# Designing a nanobody against usherin

The target is a fibronectin type-III domain of human usherin.

Target sequence: EVSPPDLWAVSATQMNVCWSPPTVQNGKITKYLVRYDNKESLAGQGLCLLVSHLQPYSQYNFSLVACTNGGCTASVSKSAWTMEALPE

Starting nanobody, numbered sequentially along the chain: QVQLQESGGGLVQPGGSLRLSCAASGDSISNYAMGWYRQAPGHQRELVAVKRVNGPEYYTESVKGRFTISRDNARKMVYLQMNSLKPEDTAVYYCNARDKSRYYASPGDYQYWGQGTQVTVSS

Modelled complex:
């Protein structure tokens, strides 16, 4: 089972998304993906991704996908809000 | 529930150092991710550093190598050591705590803020 990522709003438009490797990998991890807002962003073999170009004061759901040559497993989602921005 | 109180801000010359403290009261902080944000006039609040319960620390790019976040769960304290300070570090610094064990419907439901401490870097 893959644990959901840890989320931390960096600003009104950016989210820091970090995780730990699965404790049971059943192979060699070839890549991680971060899934949000019907998108997937490639994180490669790193353990963090800075997700940018988000809307201010908005809730986003993120899940982690971990892959071996045998396939991929997704975590459950975890939610976080971006920060407020200055009014315009 | 936690209440947070920052201290240690002040006026310092460029190149100088300050150590910010964040004292927590209420619940234990051992299950909280702790962070420091800052906000300069006319700018949005931005994350500076995070000390997670488990996992990697975060530092915004402009402070890497100069700032260090740490925590003392027994004393319910979080610290930000700020070295090699620059005028662009001038801001109000806020301590933030997030309860990793809870899901909430709005931003205010899973985090707590201090009132802030002013850091001014000028000659």
């Amino acid at each position: 089972e893959v644990s959901p990522p840890d989320l931390w709003a960096v600003s009104a438009t950016q989210m820091n998304v970090c995780w730990s490797p699965p404790t049971v990998q059943n192979g060699k991890i070839t890549k991680y993906l971060v899934r949000y807002d019907n998108k997937e962003s490639l994180a490669g073999q790193g353990l963090c991704l800075l997700v940018s170009h988000l809307q201010p004061y908005s809730q986003y759901n993120f899940s982690l996908v971990a892959c071996t040559n045998g396939g991929c497993t997704a975590s459950v989602s975890k939610s976080a809000w971006t920060m407020e921005a200055l009014p315009e | 529930q936690v209440q947070l109180q920052e201290s240690g801000g002040g006026l310092v010359q460029p190149g100088g150092s300050l150590r910010l403290s964040c004292a927590a009261s209420g619940d234990s902080i051992s299950n909280y991710a702790m962070g420091w944000y800052r906000q300069a006039p006319g700018h949005q609040r931005e994350l500076v550093a995070v000390k997670r319960v488990n996992g990697p620390e975060y530092y915004t790019e402009s402070v890497k190598g100069r700032f260090t976040i740490s925590r003392d769960n027994a004393r319910k304290m979080v610290y930000l050591q700020m070295n090699s300070l620059k005028p662009e570090d001038t801001a109000v610094y806020y301590c933030n705590a997030r309860d990793k064990s809870r899901y909430y419907a709005s931003p205010g439901d899973y985090q707590y803020w201090g009132q802030g401490t002013q850091v001014t870097v000028s000659s």

All structures and effects on binding described here are computed estimates, and none has been tested by experiment.

## Trial 1: A33N

For the A33N variant, predicted affinity improves greatly. In the binder's CDR1, Ala33 rests against target Trp8. Asparagine keeps that contact, and its amide adds a hydrogen bond to target Asp6. Binder Arg52, Pro56 and Asn96 also gain packing, and together these gains seem to outweigh a lost salt bridge between binder Lys100 and Asp6. This variant becomes the parent sequence, the design on which further swaps are made.

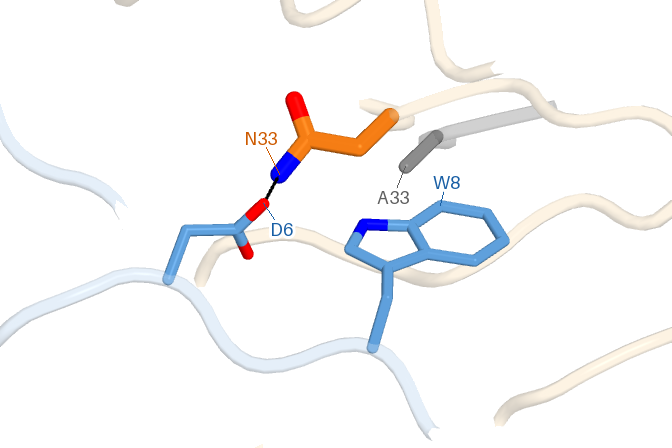
A33N beside target Asp6 and Trp8, with the old side chain in gray, the new one in orange and target residues in blue. Only one of the repeated predictions is pictured each time, with dashes for its possible hydrogen bonds; some don't hold up in repeat predictions, and the text doesn't count them.

## Trial 2: V50F+N54H

Swap in V50F+N54H and the nanobody ends up a much weaker binder in the model. In CDR2, Val50 sits against target Trp8, while Asn54 only grazes target Ser20. Phenylalanine may crowd the tryptophan, but the variant cannot be placed reliably, and neither swap is tested alone.

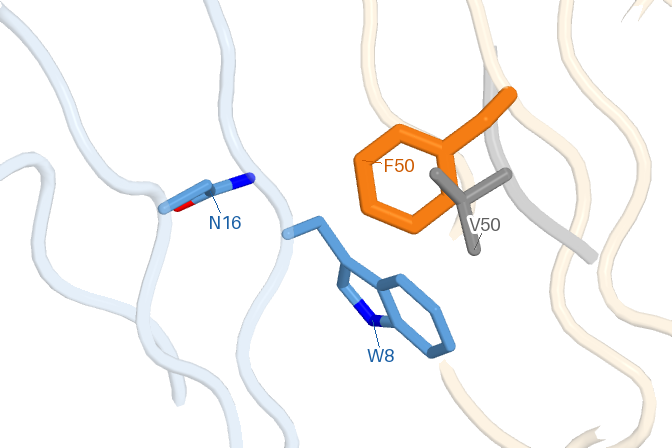
V50F with target Trp8 and Asn16.

## Trial 3: R52Y+Y104S

With R52Y+Y104S, affinity is expected to decrease sharply. Binder Arg52 forms a salt bridge with target Asp6, hydrogen-bonds to target Asn16 and lies against target Cys18, whereas Tyr104 in CDR3 makes only glancing contact. No dependable complex emerges, but losing the arginine's charge and reach is the likelier cause.

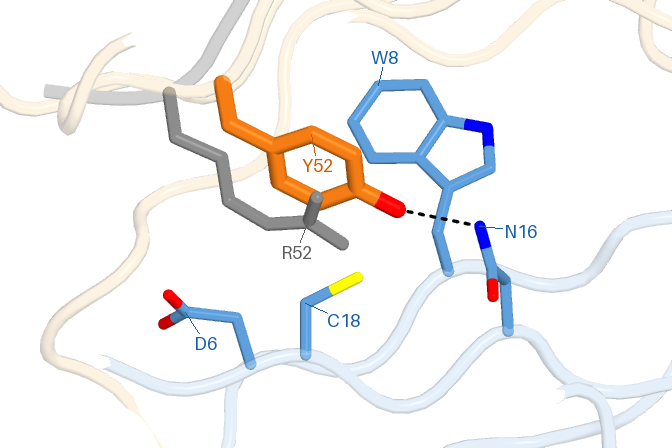
R52Y among target Asp6, Trp8, Asn16 and Cys18.

## Trial 4: P56Y

The P56Y change badly hurts predicted binding. In CDR2, Pro56 nestles against target Cys18, Leu47 and Cys48. The variant's position on the target is uncertain, but tyrosine may be too large for this patch, and it also gives up proline's restraint on the loop backbone.

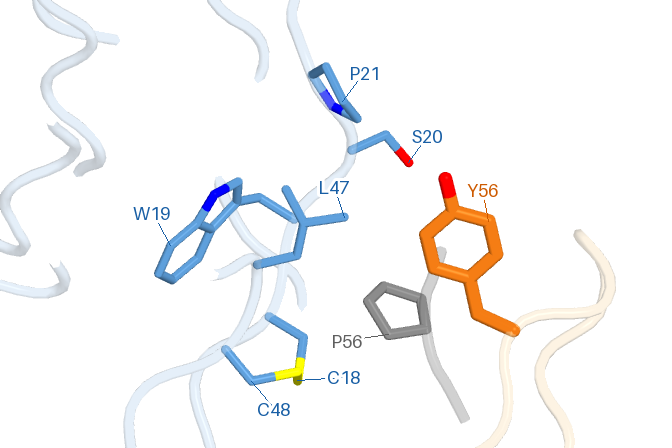
P56Y with target residues including Cys18, Leu47 and Cys48.

## Trial 5: R98Q+Y103G

For the R98Q+Y103G variant, computed affinity declines. In CDR3, Arg98 leans on target Trp8, which glutamine scarcely reaches. Gly103 brushes target Ser79, where tyrosine had no lasting contact. Binder Lys100 regains its salt bridge, but binder Asn33 and Arg52 lose their hydrogen bonds to target Asp6 and Asn16, suggesting a looser fit around the tryptophan.

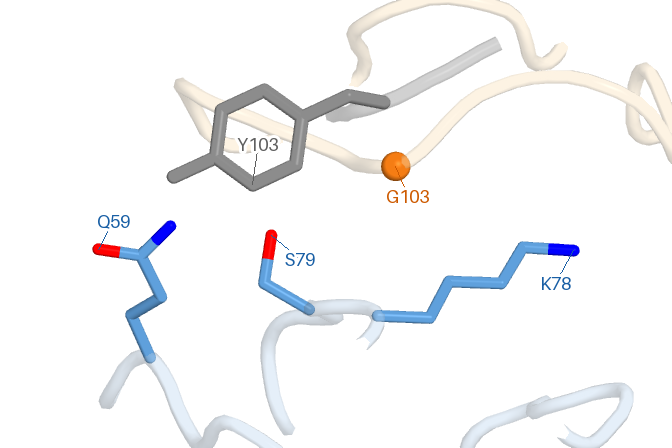
Y103G with target Gln59, Lys78 and Ser79.

## Trial 6: N33G+R52N

Swap in N33G+R52N and the nanobody is predicted to bind more weakly. Binder Gly33 has no side chain to bond with target Asp6. Binder Asn52 still touches Asp6 and finds a hydrogen bond to target Trp8, but lacks the salt bridge and the bond to target Asn16. Either swap could account for the decline.

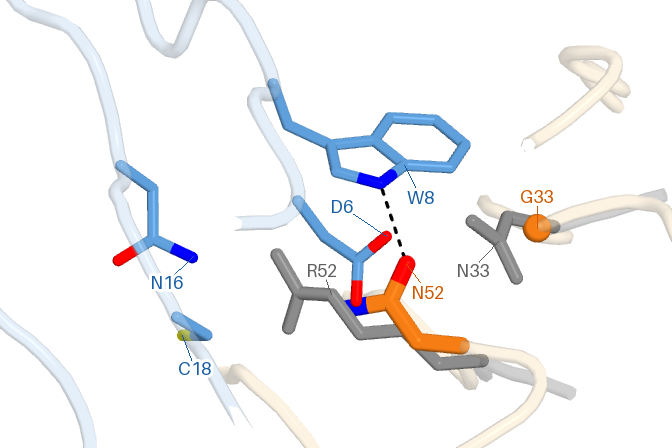
N33G and R52N with target Asp6, Trp8, Asn16 and Cys18.

## Trial 7: R52M+Y104R

With R52M+Y104R, predicted affinity falls steeply, and the model settles on no reliable arrangement. Methionine at binder position 52 is long and flexible, but has no charge to pair with target Asp6. That loss plausibly matters, although replacing the lightly engaged binder Tyr104 may contribute.

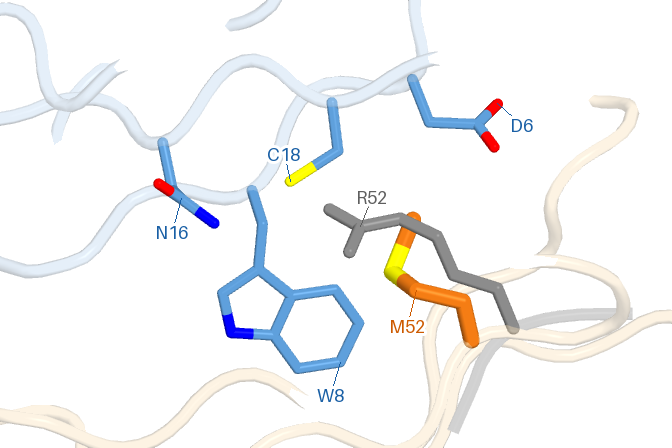
R52M near target Asp6, Trp8, Asn16 and Cys18.

## Trial 8: R52I

The R52I change severely hurts modeled binding, so replacing binder Arg52 can be costly by itself. There is no trustworthy structure to inspect, but branched, nonpolar isoleucine cannot reproduce the polar links to target Asp6 and Asn16. Every replacement tried here lacks the positive charge, which probably explains part of their shared decline.

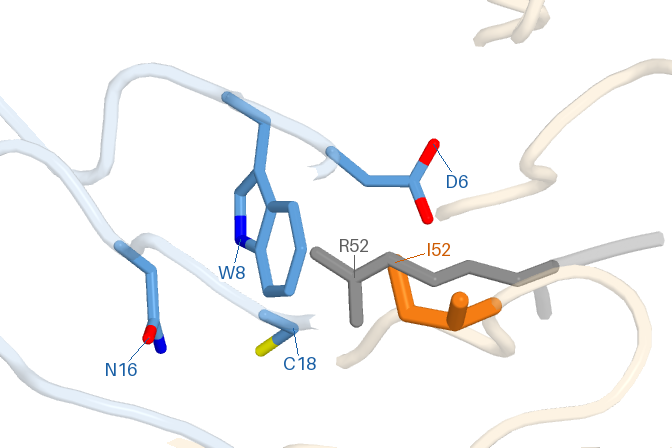
R52I with target Asp6, Trp8, Asn16 and Cys18.

## Trial 9: N54V+Y103N

For the N54V+Y103N variant, predicted affinity improves. Binder Val54 skims target Ser20, much as asparagine did. In CDR3, Asn103 replaces an unengaged tyrosine and hydrogen-bonds to both the backbone and side chain of target Ser79. The backbone of binder Ala105 also gains bonds to target Gln59 and Trp81. The contacts point to Asn103, though its effect is not isolated. Both swaps join the parent sequence.

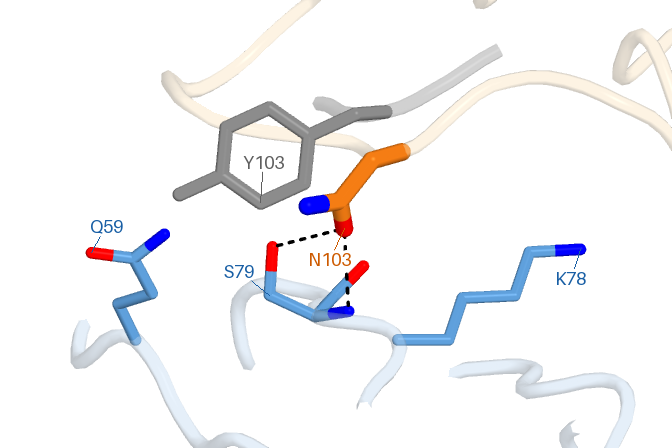
Y103N beside target Gln59, Lys78 and Ser79.

## Trial 10: R98K

Swap in R98K and the nanobody is predicted to bind much like the parent sequence. Lysine keeps the packing against target Trp8 but drops arginine's hydrogen bond to the backbone of target Leu7. Binder Ala105 also loses its bond to target Gln59. A long, positive side chain beside the aromatic ring may matter more than these bonds. The parent sequence keeps Arg98.

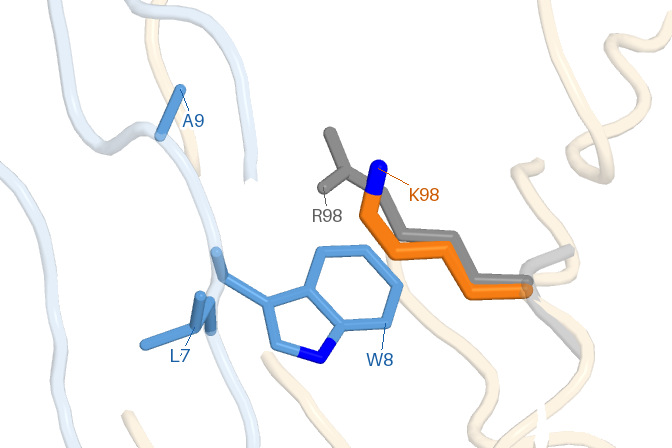
R98K with target Leu7, Trp8 and Ala9.

## Trial 11: A105R

With A105R, affinity is expected to stay about level. Binder Ala105 bonds to target Gln59 and Trp81 through its backbone. Arginine retains only the Trp81 bond, and binder Tyr104 loses a bond to target Ser79. The contacts do not explain why these losses are tolerated. The swap is not carried forward.

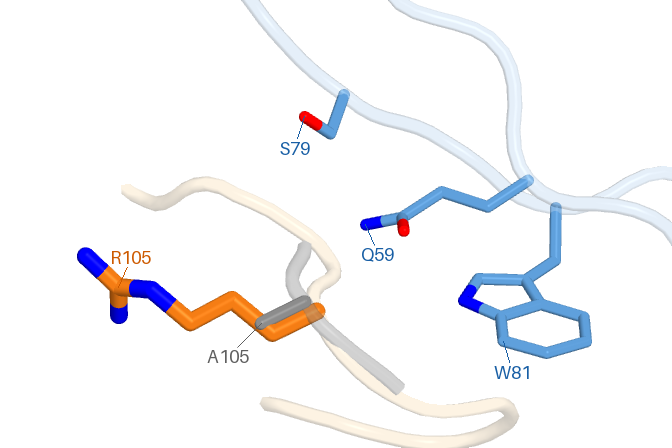
A105R with target Gln59, Ser79 and Trp81.

## Trial 12: N33D+S106R

The N33D+S106R change greatly hurts predicted binding. Binder Asp33 still meets target Trp8, but puts a negative charge beside target Asp6, where asparagine made a hydrogen bond. Repulsion is a likely cause. In CDR3, Arg106 loses serine's faint contact with target Trp81 and may share the blame.

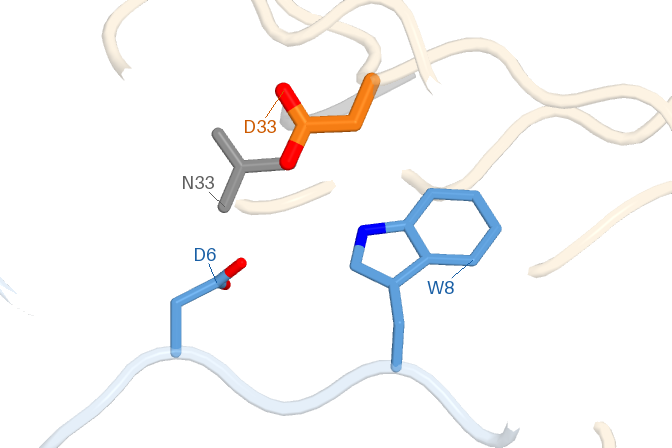
N33D beside target Asp6 and Trp8.

## Trial 13: Y58W+Y104D

For the Y58W+Y104D variant, computed affinity improves. In CDR2, Trp58 covers target Val10 and Asn16 as tyrosine did, but with a broader ring. In CDR3, Asp104 preserves the backbone bonds to target Ser79 and adds packing against target Ala80. Its backbone also bonds to target Gln59, in place of binder Ala105. Either site may supply the gain, and both swaps enter the parent sequence.

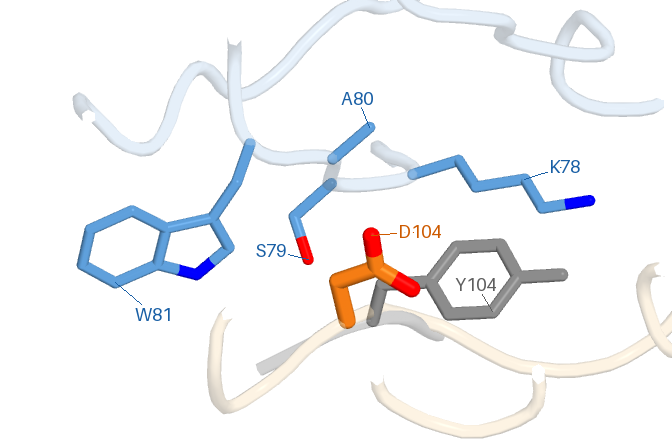
Y104D alongside target Lys78, Ser79, Ala80 and Trp81.

## Trial 14: G35N+V54I

Swap in G35N+V54I and predicted binding ends up far weaker. Binder Gly35 and Val54 lie just within reach of target Trp8 and Ser20, respectively. Both swaps add bulk, but without a reliable model of the complex, the contacts leave the cause unresolved.

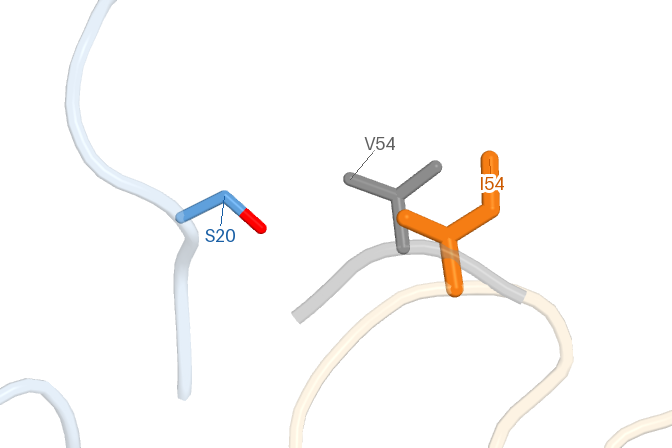
V54I near target Ser20.

## Trial 15: P107R

With P107R, affinity is predicted to decrease. In CDR3, Pro107 lies against the aromatic rings of target Tyr57 and Trp81, whereas arginine finds no stable partner. Binder Asn103 and Asp104 also lose hydrogen bonds, suggesting that proline both supplies packing and holds the loop in place.

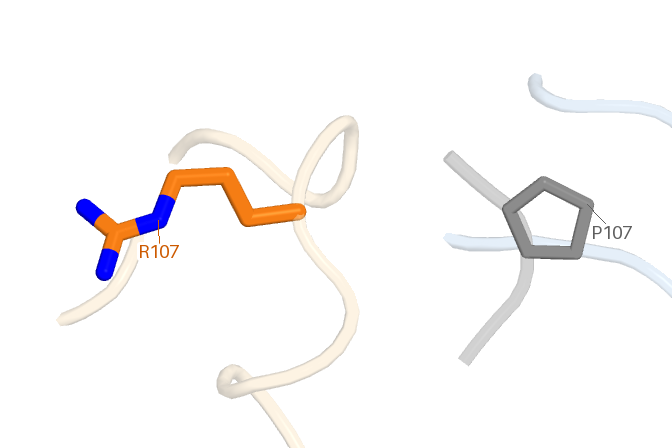
P107R, with the old binder superimposed on the new pose.

## Trial 16: G55S

The G55S change strongly hurts modeled binding. In CDR2, the Gly55 backbone hydrogen-bonds to target Ser20, while serine merely brushes target Asp6. Binder Asn33 loses its bond to Asp6, and binder Arg52 and Pro56 lose some packing. Glycine may permit a loop shape that a side chain disturbs.

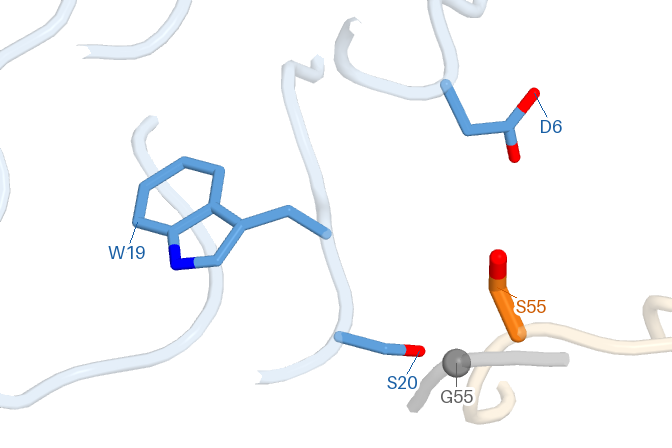
G55S with target Asp6, Trp19 and Ser20.

## Trial 17: G35P+N96F

For the G35P+N96F variant, predicted affinity declines sharply. Binder Pro35 meets target Trp8 more closely than glycine did, but Phe96 loses the contact that Asn96 made with that ring, and binder Tyr37 loses its packing there too. The bond from binder Asn33 to target Asp6 also disappears. New contacts from binder Arg52 and Trp58 apparently cannot compensate.

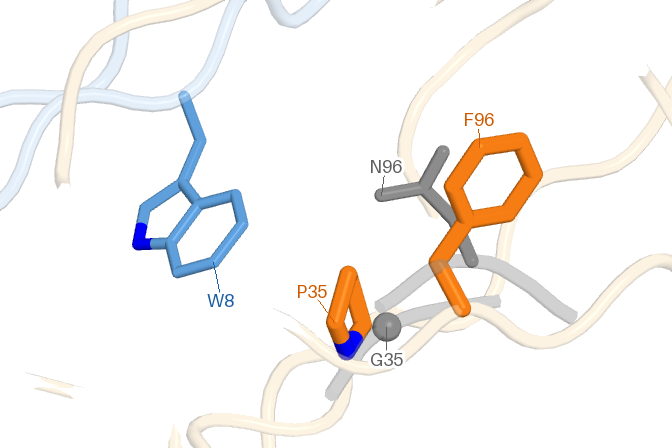
G35P and N96F around target Trp8.

## Trial 18: G55L+R98S

Swap in G55L+R98S and the nanobody is expected to bind far more weakly. Binder Leu55 touches target Asp6 and Cys18 but forfeits the backbone bond to target Ser20. The short binder Ser98 no longer reaches target Trp8, and binder Asn33 and Arg52 lose hydrogen bonds. Both swaps plausibly contribute.

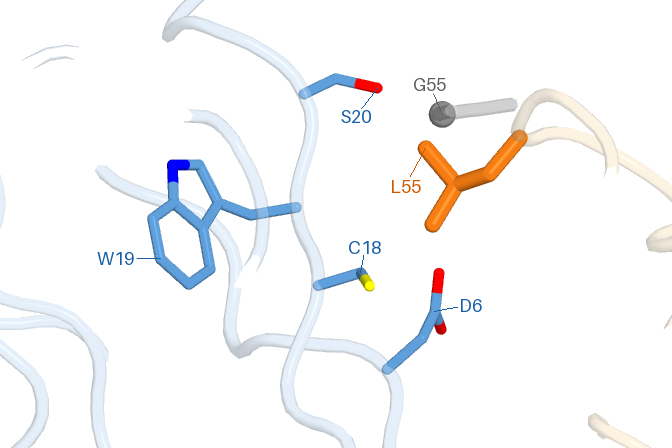
G55L with target Asp6, Cys18, Trp19 and Ser20.

## Trial 19: R98Q

With R98Q alone, computed affinity decreases greatly. Glutamine still contacts target Trp8, and binder Lys100 gains a salt bridge to target Asp6. However, binder Arg52 loses its bond to target Asn16, and binder Pro56 loses packing against target Cys18 and Cys48. Since lysine is tolerated at position 98, a positive charge beside the tryptophan may help seat the wider interface.

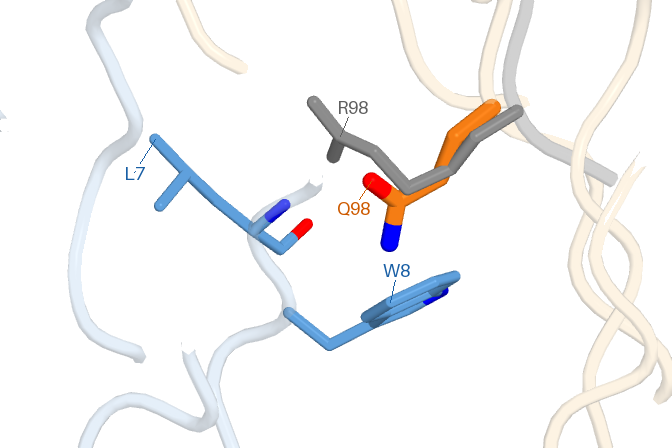
R98Q beside target Leu7 and Trp8.

## The resulting design and what the target favors

The best design carries A33N+N54V+Y58W+Y103N+Y104D, from trials 1, 9 and 13. Its interface is modeled with confidence, and it is predicted to bind far better than the starting nanobody.

Final sequence: QVQLQESGGGLVQPGGSLRLSCAASGDSISNYNMGWYRQAPGHQRELVAVKRVVGPEWYTESVKGRFTISRDNARKMVYLQMNSLKPEDTAVYYCNARDKSRNDASPGDYQYWGQGTQVTVSS

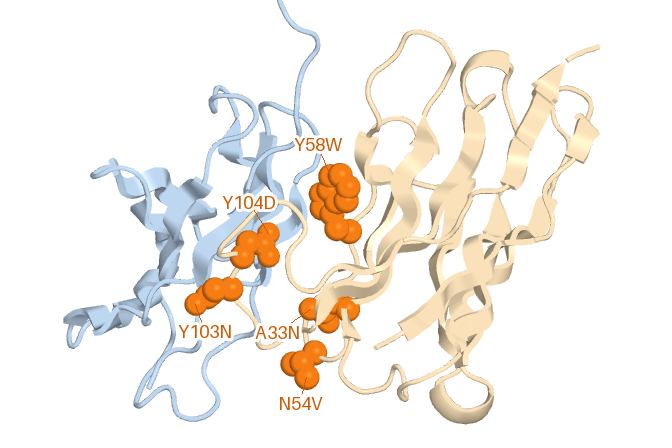
The final complex, with the target in pale blue, the binder in pale orange and side chains that differ from the start as orange spheres.

The predictions favor a binder that surrounds target Trp8 and offers polar partners to target Asp6. Binder Tyr37, Leu47, Val50 and Asn96 line the tryptophan, joined by a long, positive arginine or lysine at position 98. Asp6 is best served by a neutral hydrogen-bond donor at binder position 33 and by Arg52, which also reaches target Asn16.

Around this center, the models favor Gly55 and Pro56 in CDR2, with a large aromatic residue at position 58 over target Val10. In CDR3, they favor the short, polar Asn103 and Asp104 along the target strand bearing Ser79, and Pro107 against target Tyr57 and Trp81. They argue against placing a negative charge beside Asp6, removing the positive charge at binder position 52 or 98, adding a side chain at 55, or exchanging either proline for a bulky residue.